Here is our target, a nitroreductase family protein from Prevotella: MSPTSKNQRSWQFIVVTDAAVLQEMSMAKDAGSAFLADAPMAIVVVGDAEQNSCWIEDGAIAAISMQYQIEDLGLGSCWIQIRGRHQKDGTSSNSVIQRLLHLHQSQDVLCVLAVGHPADVRKPQSEEMLKWEQVKYLK

And here is the starting design, a 91-residue minibinder: SSSSSIFVFNFSFKSVAGVFFLATLIALIVKQLLDSGGEDKEDVIEQAMAAVRDGLEEAEEEEDDEDEEEREERRRVLRSFLDQLERLRRR

Predicted starting complex, target first:
């Protein structure tokens, strides 16, 4: 009945509030995810490259749009990168989340958004003075 | 109580504009769940369904000369979201 599934963009967004699952996700990479165990909620952003060749770009747009809307509602969020990250032993962070959430092997996790009250989700950014001062005029 | 603590939403889009609209709906659900402390899952789902139905009514009543394809995408996403919420309610 479905005409074509390969011509459609598709995403999966998984909202997790279970403390045990959040704790497991907090251990999915070697650094930068530990505070997830204390967050009240997370949104897992999942794409499928077989269905959408631009899944990374589209997933990033979705994730940042969610962060913007979350801030507008008086909440806070933190982007926890999963794609391209590993545990200390080299295990892919993506594969850890895939197994935890029973994802199909064609589905990949871009990121996890930790969501809650601002104090609960803010990641310390102590010495990284991110420098966007070098904006260039391209017109 | 923690009767259901993982919600899975699957969507397909034809345009990036649908993604922005979906992000708003998901953020509202997330806020309601945080405000309720995870209690009264059925009530949160019912409120979300009511909001989606209202959005569908507005989308069907407003016609202008702008991008009809984008409006149809929003209607499709809202109907998909409503269907997924209904399945969650029946669990």

The site has two parts. A binder strand pairs with the target's strand from Arg9 to Thr17 through backbone hydrogen bonds. Beside it, a binder helix lies across a largely hydrophobic surface that includes the target's Met41, Ile61, Met66 and Leu75.

All the structures and outcomes here are computed, so they predict binding and do not measure it. Each trial mutates the binder and is compared with the parent, the best design so far.

We begin with p.Ala23Tyr, at a helix position resting against the target's Ser65 and Met66. The variant ranks worse, and the model cannot place it reliably. There is probably too little room for a ring.

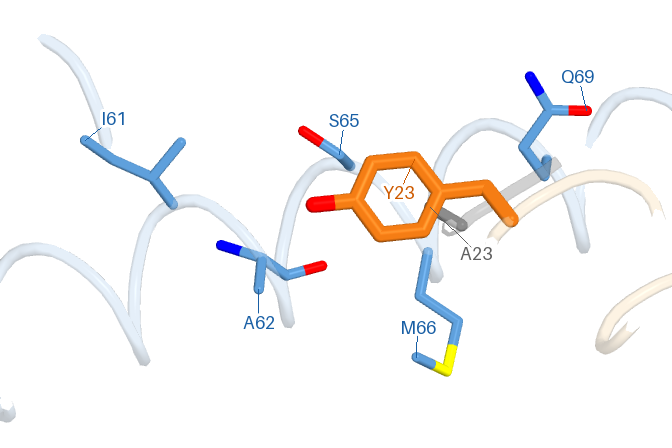
Mutation p.Ala23Tyr near the target's Ser65 and Met66, with the old side chain gray, the new one orange and target residues blue. Here and below, any dashes link polar atoms that lie close in one sampled model; the discussion ignores those that don't recur across predictions.

Next is p.Ile6Leu, on the strand, where isoleucine only grazes the target's Ile14, Val15, Val16 and Val21. Predicted binding is unchanged. Leucine settles against target Val16, but trading such similar side chains seems to matter little here. We keep the parent.

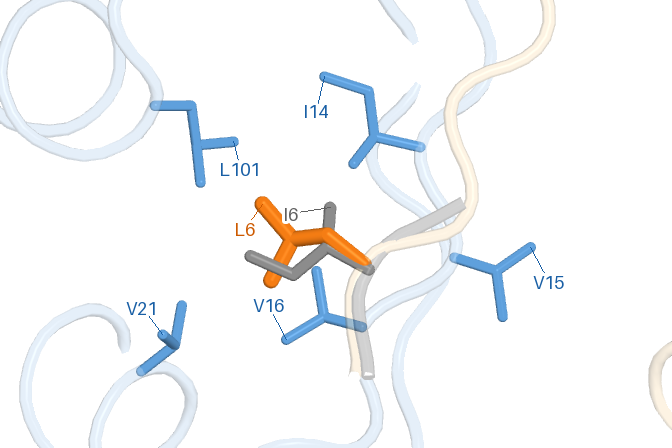
Mutation p.Ile6Leu beside the target's Ile14, Val15, Val16 and Val21.

With p.Val16Leu we change a helix residue that just brushes the target's Arg9 and Ile61. The effect is predicted to be neutral. Leucine makes fuller contact with Ile61, apparently to little benefit, and the parent stays.

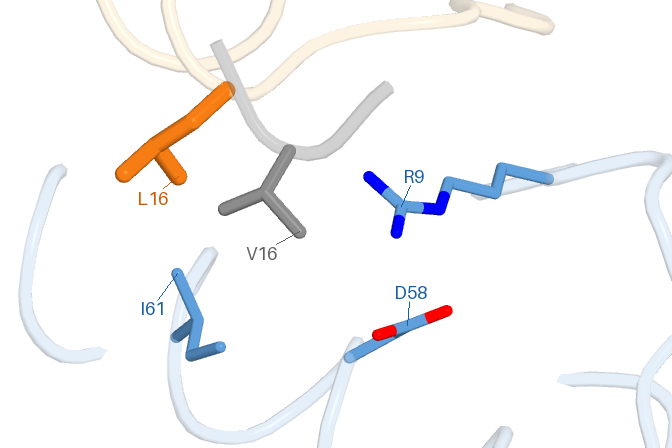
Mutation p.Val16Leu with the target's Arg9, Asp58 and Ile61.

One turn along comes p.Val19Leu, where valine meets the target's Trp11, Ile61 and Ala62. Predicted binding is improved, and this becomes the parent. Leucine keeps Ile61 and Ala62 and exchanges Trp11 for Asp58. Its longer reach may fit this spot better, and leucine also suits a helix.

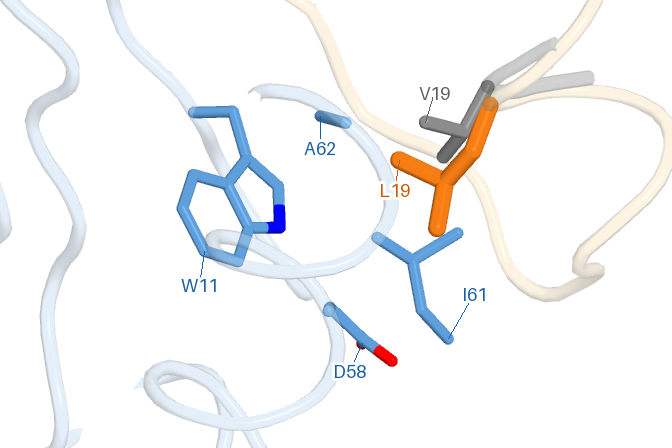
Mutation p.Val19Leu among the target's Trp11, Asp58, Ile61 and Ala62.

Now take p.Leu19Ile with p.Phe20Leu. The leucine touches the target's Asp58, Ile61 and Ala62, and the phenylalanine its Ile61 and Ser65. The predicted loss is large, with no dependable binding pose. Branching close to the backbone at 19 or losing the ring at 20 could be responsible.

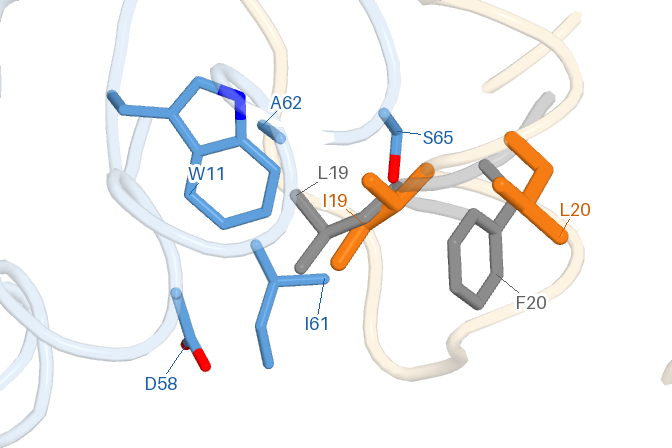
Mutations p.Leu19Ile and p.Phe20Leu near the target's Asp58, Ile61, Ala62 and Ser65.

Then we have p.Phe7Tyr and p.Leu34Tyr. Binder Phe7 pairs with and leans on target Val15, while Leu34 sits among the target's Pro40, Met41, Leu75 and Gly116. The variant ranks better, so both tyrosines carry forward. They keep the same partners, and binder Ile6 and Phe9 pick up target Val21 and Val15, respectively. A larger ring at 34 may cover its patch more fully, but we cannot separate the two effects.

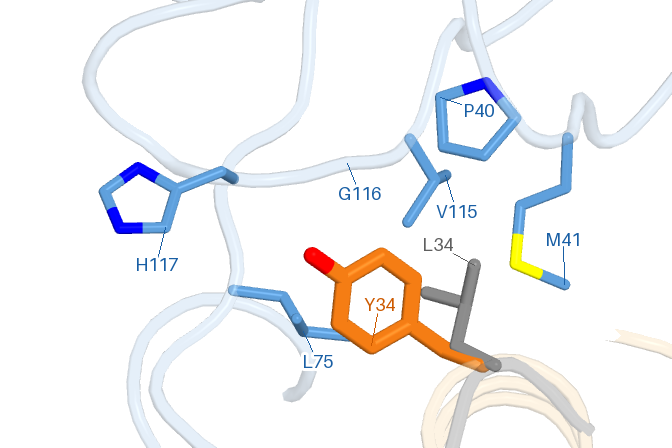
Mutation p.Leu34Tyr with the target's Pro40, Met41, Leu75 and Gly116.

The following trial combines p.Asn10Leu, at a residue hydrogen-bonded to target Gln12, with p.Tyr34Met, in the patch around target Pro40. Predicted binding is reduced. Leucine still touches Gln12 but cannot form the side-chain bond, and methionine adds target His117. The missing bond or the missing ring may explain the drop.

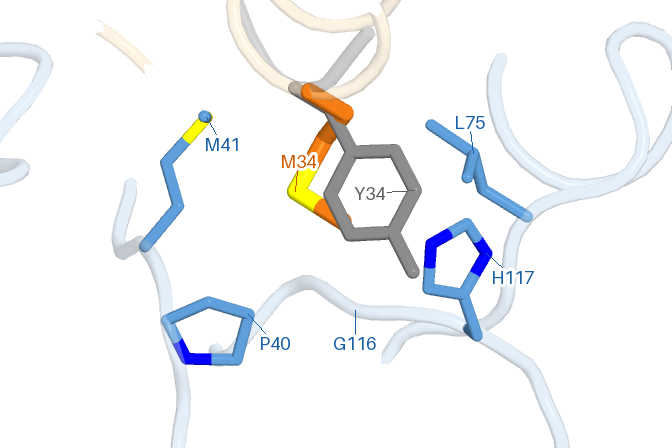
Mutation p.Tyr34Met with the target's Pro40, Met41, Leu75 and His117.

Consider p.Ser5Gly with p.Phe9Met. The serine's backbone bonds to the target's Thr17 and Asp18, while the phenylalanine pairs with target Phe13 and touches Val15. We get a predicted gain and a new parent. The backbone bonds survive, while side-chain contacts with Asp18 and Val15 disappear. That does not explain a gain, though glycine's flexibility might ease the approach to the strand.

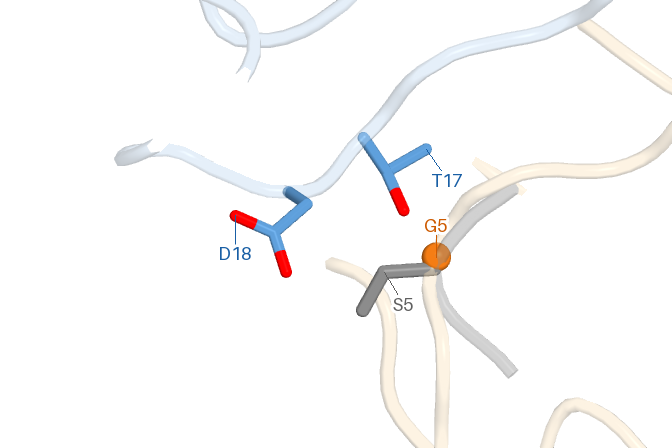
Mutation p.Ser5Gly beside the target's Thr17 and Asp18.

Back on the helix, p.Leu33Ile alters a residue in only faint contact with the target's Val15 and Met41. By the model, this variant is far less likely to bind. Isoleucine actually makes firmer contact with Met41, so the contacts offer no explanation. Its branched shape may sit poorly in this helix.

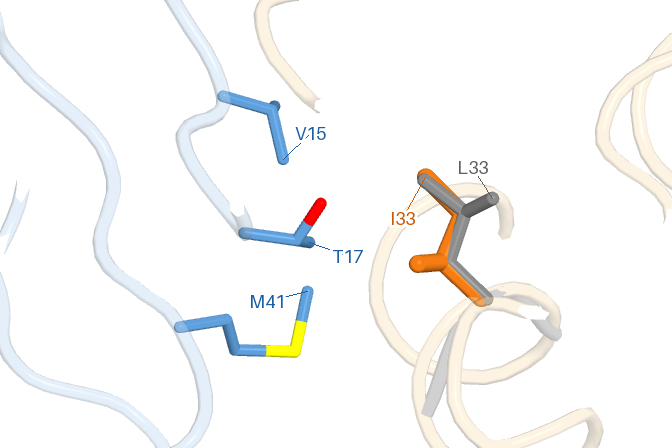
Mutation p.Leu33Ile near the target's Val15, Thr17 and Met41.

We turn to p.Asn10Phe and p.Phe20Tyr, at residues that hydrogen-bond to target Gln12 and touch target Ile61 and Ser65, respectively. The predicted effect is strongly negative. Phe10 lies against the target's Ser10 and Gln12 without the bond, and Tyr20 leaves its old partners to bond with target Gln69. Either change could be costly.

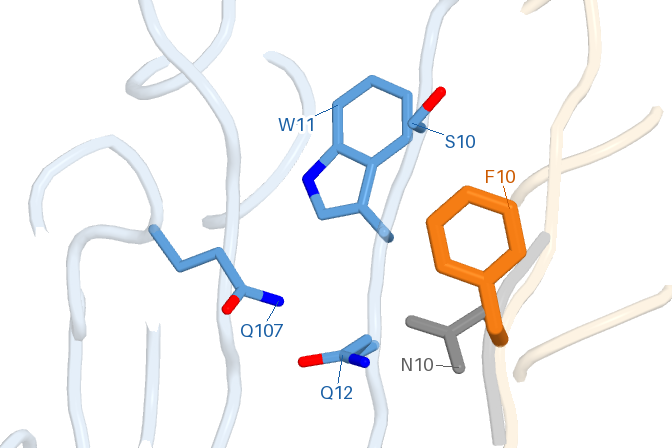
Mutation p.Asn10Phe with the target's Ser10, Trp11 and Gln12.

In p.Phe11Leu with p.Leu22Ile, both original side chains rest on target Phe13. The pair ranks worse. Ile22 keeps that contact, but Leu11 retains only its backbone pairing with target Trp11. Losing the contact between two aromatic rings is a plausible cause.

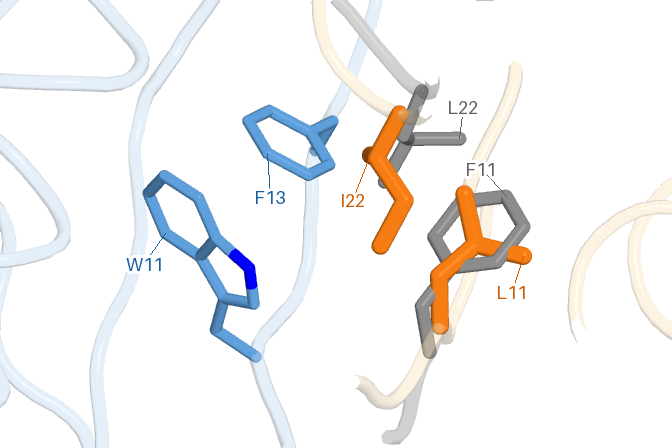
Mutations p.Phe11Leu and p.Leu22Ile beside the target's Trp11 and Phe13.

Now p.Leu22Ile, at the contact with target Phe13, is joined by p.Tyr7Phe, at the contact with target Val15. The result is a predicted loss. Phe7 keeps its partner, Ile22 hardly reaches Phe13, and binder Gly5 loses one bond to target Thr17. The tyrosine hydroxyl might matter, although the contacts show no role for it.

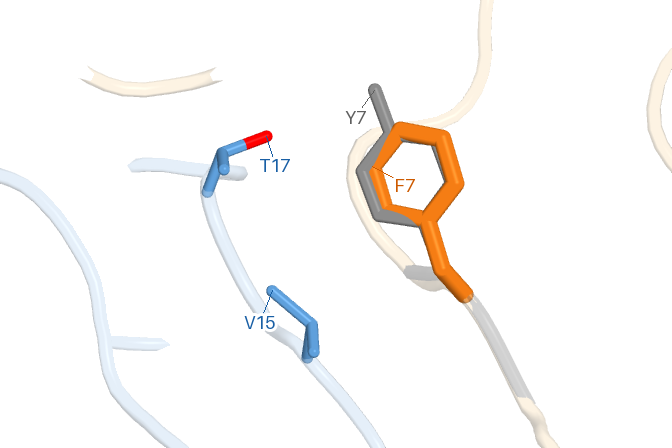
Mutation p.Tyr7Phe near the target's Val15 and Thr17.

On its own, p.Phe11Glu replaces the ring lying against target Phe13. Predicted binding is sharply reduced. The backbone still pairs with target Trp11, but the Phe13 contact is gone. That points to the side chain, since a charged group is a poor partner for a nonpolar ring.

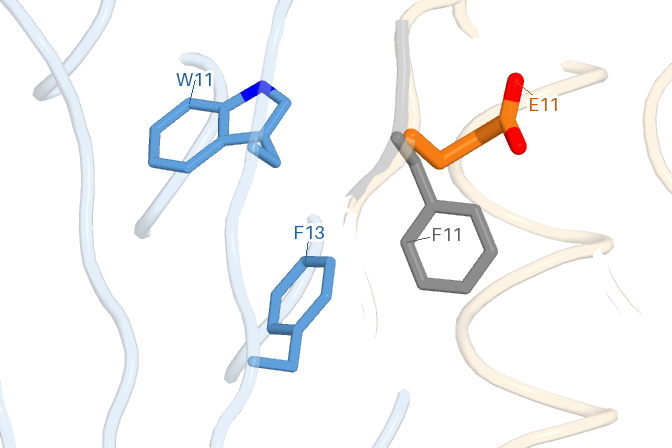
Mutation p.Phe11Glu with the target's Trp11 and Phe13.

Next come p.Ala23Ser and p.Ala27Glu. The first alanine faces the target's Ser65 and Met66, the second its Gln69. This variant ranks far worse, and its placement is uncertain. Polar groups may be hard to bury where the helices come close, though either mutation could dominate.

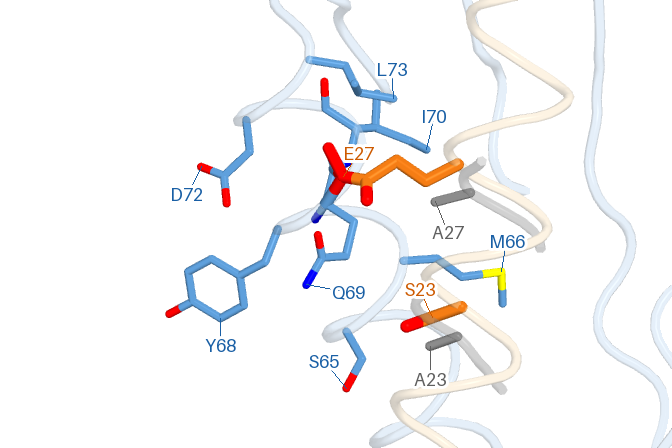
Mutations p.Ala23Ser and p.Ala27Glu opposite the target's Ser65, Met66 and Gln69.

Nearby, p.Thr24Tyr enlarges a residue touching target Gln69. The model predicts a large loss. Tyrosine touches Gln69 too, so the contacts leave this unexplained, though its bulk may be awkward here.

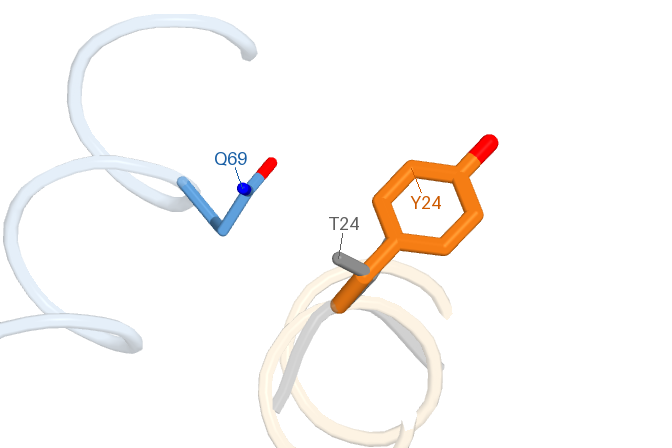
Mutation p.Thr24Tyr beside the target's Gln69.

Further along, we pair p.Lys31Leu with p.Tyr34Ala. The lysine lies across the target's Leu73 and Leu75, and the tyrosine covers its Pro40, Met41, Leu75 and Gly116. The predicted effect is strongly negative, and no trustworthy pose emerges. Alanine would leave much of that patch bare, and leucine lacks lysine's reach and charge.

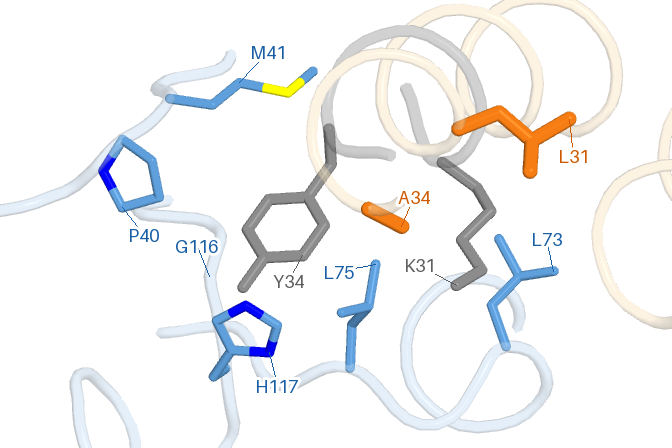
Mutations p.Lys31Leu and p.Tyr34Ala near the target's Pro40, Met41, Leu73 and Leu75.

Now for p.Met9Phe with p.Leu22Ile. The methionine offers only backbone pairing with target Phe13, while the leucine touches that residue's side chain. Predicted binding is improved, and both enter the parent. Phe9 regains target Val15, Ile22 holds on to target Phe13, and binder Ile26 gains target Ile43. Since p.Leu22Ile also appeared in two losses, the restored ring is a tempting explanation, but neither mutation is tested alone.

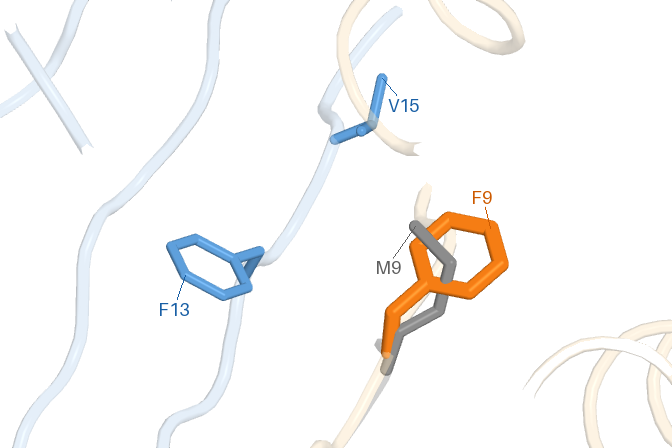
Mutation p.Met9Phe with the target's Phe13 and Val15.

Then p.Ile6Val, at a residue skimming the target's Ile14, Val15, Val21 and Leu101, comes with p.Tyr34Asp, in the patch around target Met41 and Leu75. The variant is far less likely to bind, by the model, which finds no convincing pose. A short, charged side chain on that nonpolar patch is the likelier cause, though valine may contribute.

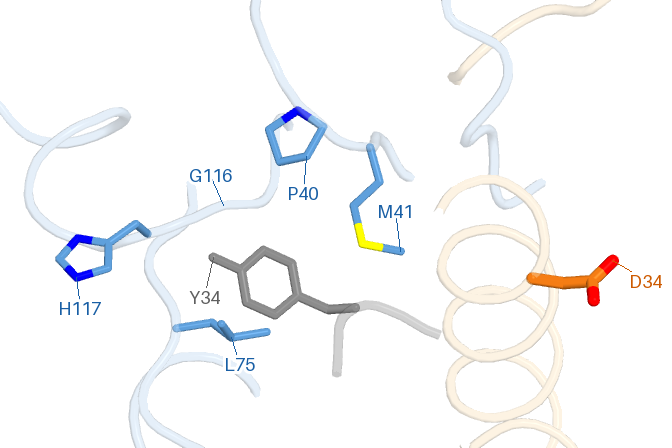
Mutation p.Tyr34Asp, with the variant laid onto the parent's pose, near the target's Pro40, Met41 and Leu75.

We also try p.Phe11Leu with p.Ala23Pro, where the ring meets target Phe13 and the alanine meets target Ser65 and Met66. Predicted binding is reduced. Leu11 again loses Phe13. Pro23 adds target Ala62, while binder Leu19 loses Ala62 and binder Phe20 loses Ser65, perhaps because proline distorts the helix.

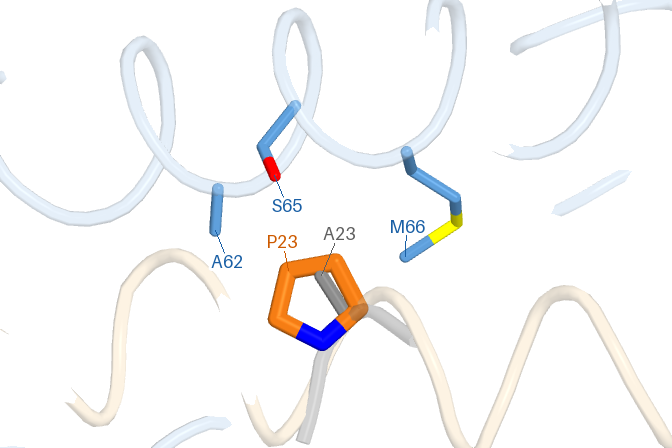
Mutation p.Ala23Pro against the target's Ala62, Ser65 and Met66.

The best design overall is therefore the last parent. It carries p.Ser5Gly, p.Phe7Tyr, p.Val19Leu, p.Leu22Ile and p.Leu34Tyr, with Phe9 restored, and it ranks far better than the start, with a confidently predicted interface.

Its sequence is: SSSSGIYVFNFSFKSVAGLFFIATLIALIVKQLYDSGGEDKEDVIEQAMAAVRDGLEEAEEEEDDEDEEEREERRRVLRSFLDQLERLRRR

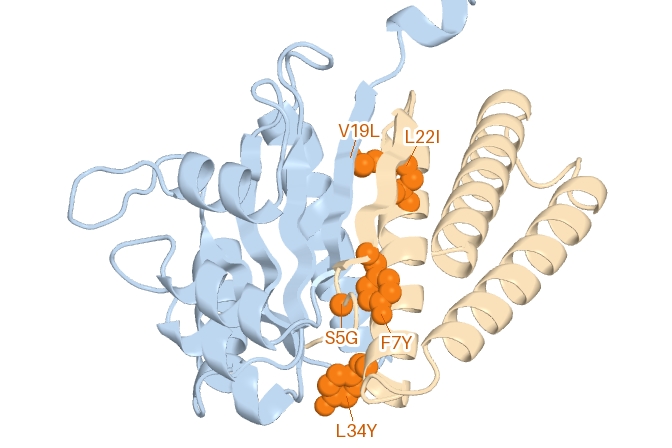
The final complex, with the target pale blue, the binder pale orange and side chains that differ from the start as orange spheres.

So what does this target want? The predictions favor a binder strand paired along its edge, with aromatic residues at 7 and 9 over target Val15, and phenylalanine at 11 against target Phe13. Asparagine at 10 supplies a hydrogen bond to target Gln12, and glycine at 5 preserves the backbone bonds at the strand's entrance.

On the binder helix, they favor leucine at 19 and phenylalanine at 20 near target Ile61, and small alanines at 23 and 27 facing the target helix. Further along, Lys31 spans the target's Leu73 and Leu75, and Tyr34 covers the patch around its Pro40 and Met41.

They argue against bulky rings at 23 and 24, isoleucine at 33 and charge at 11. Less certainly, because the mutations came in pairs, they also disfavor proline at 23, polar residues at 23 and 27, and a small or acidic residue at 34.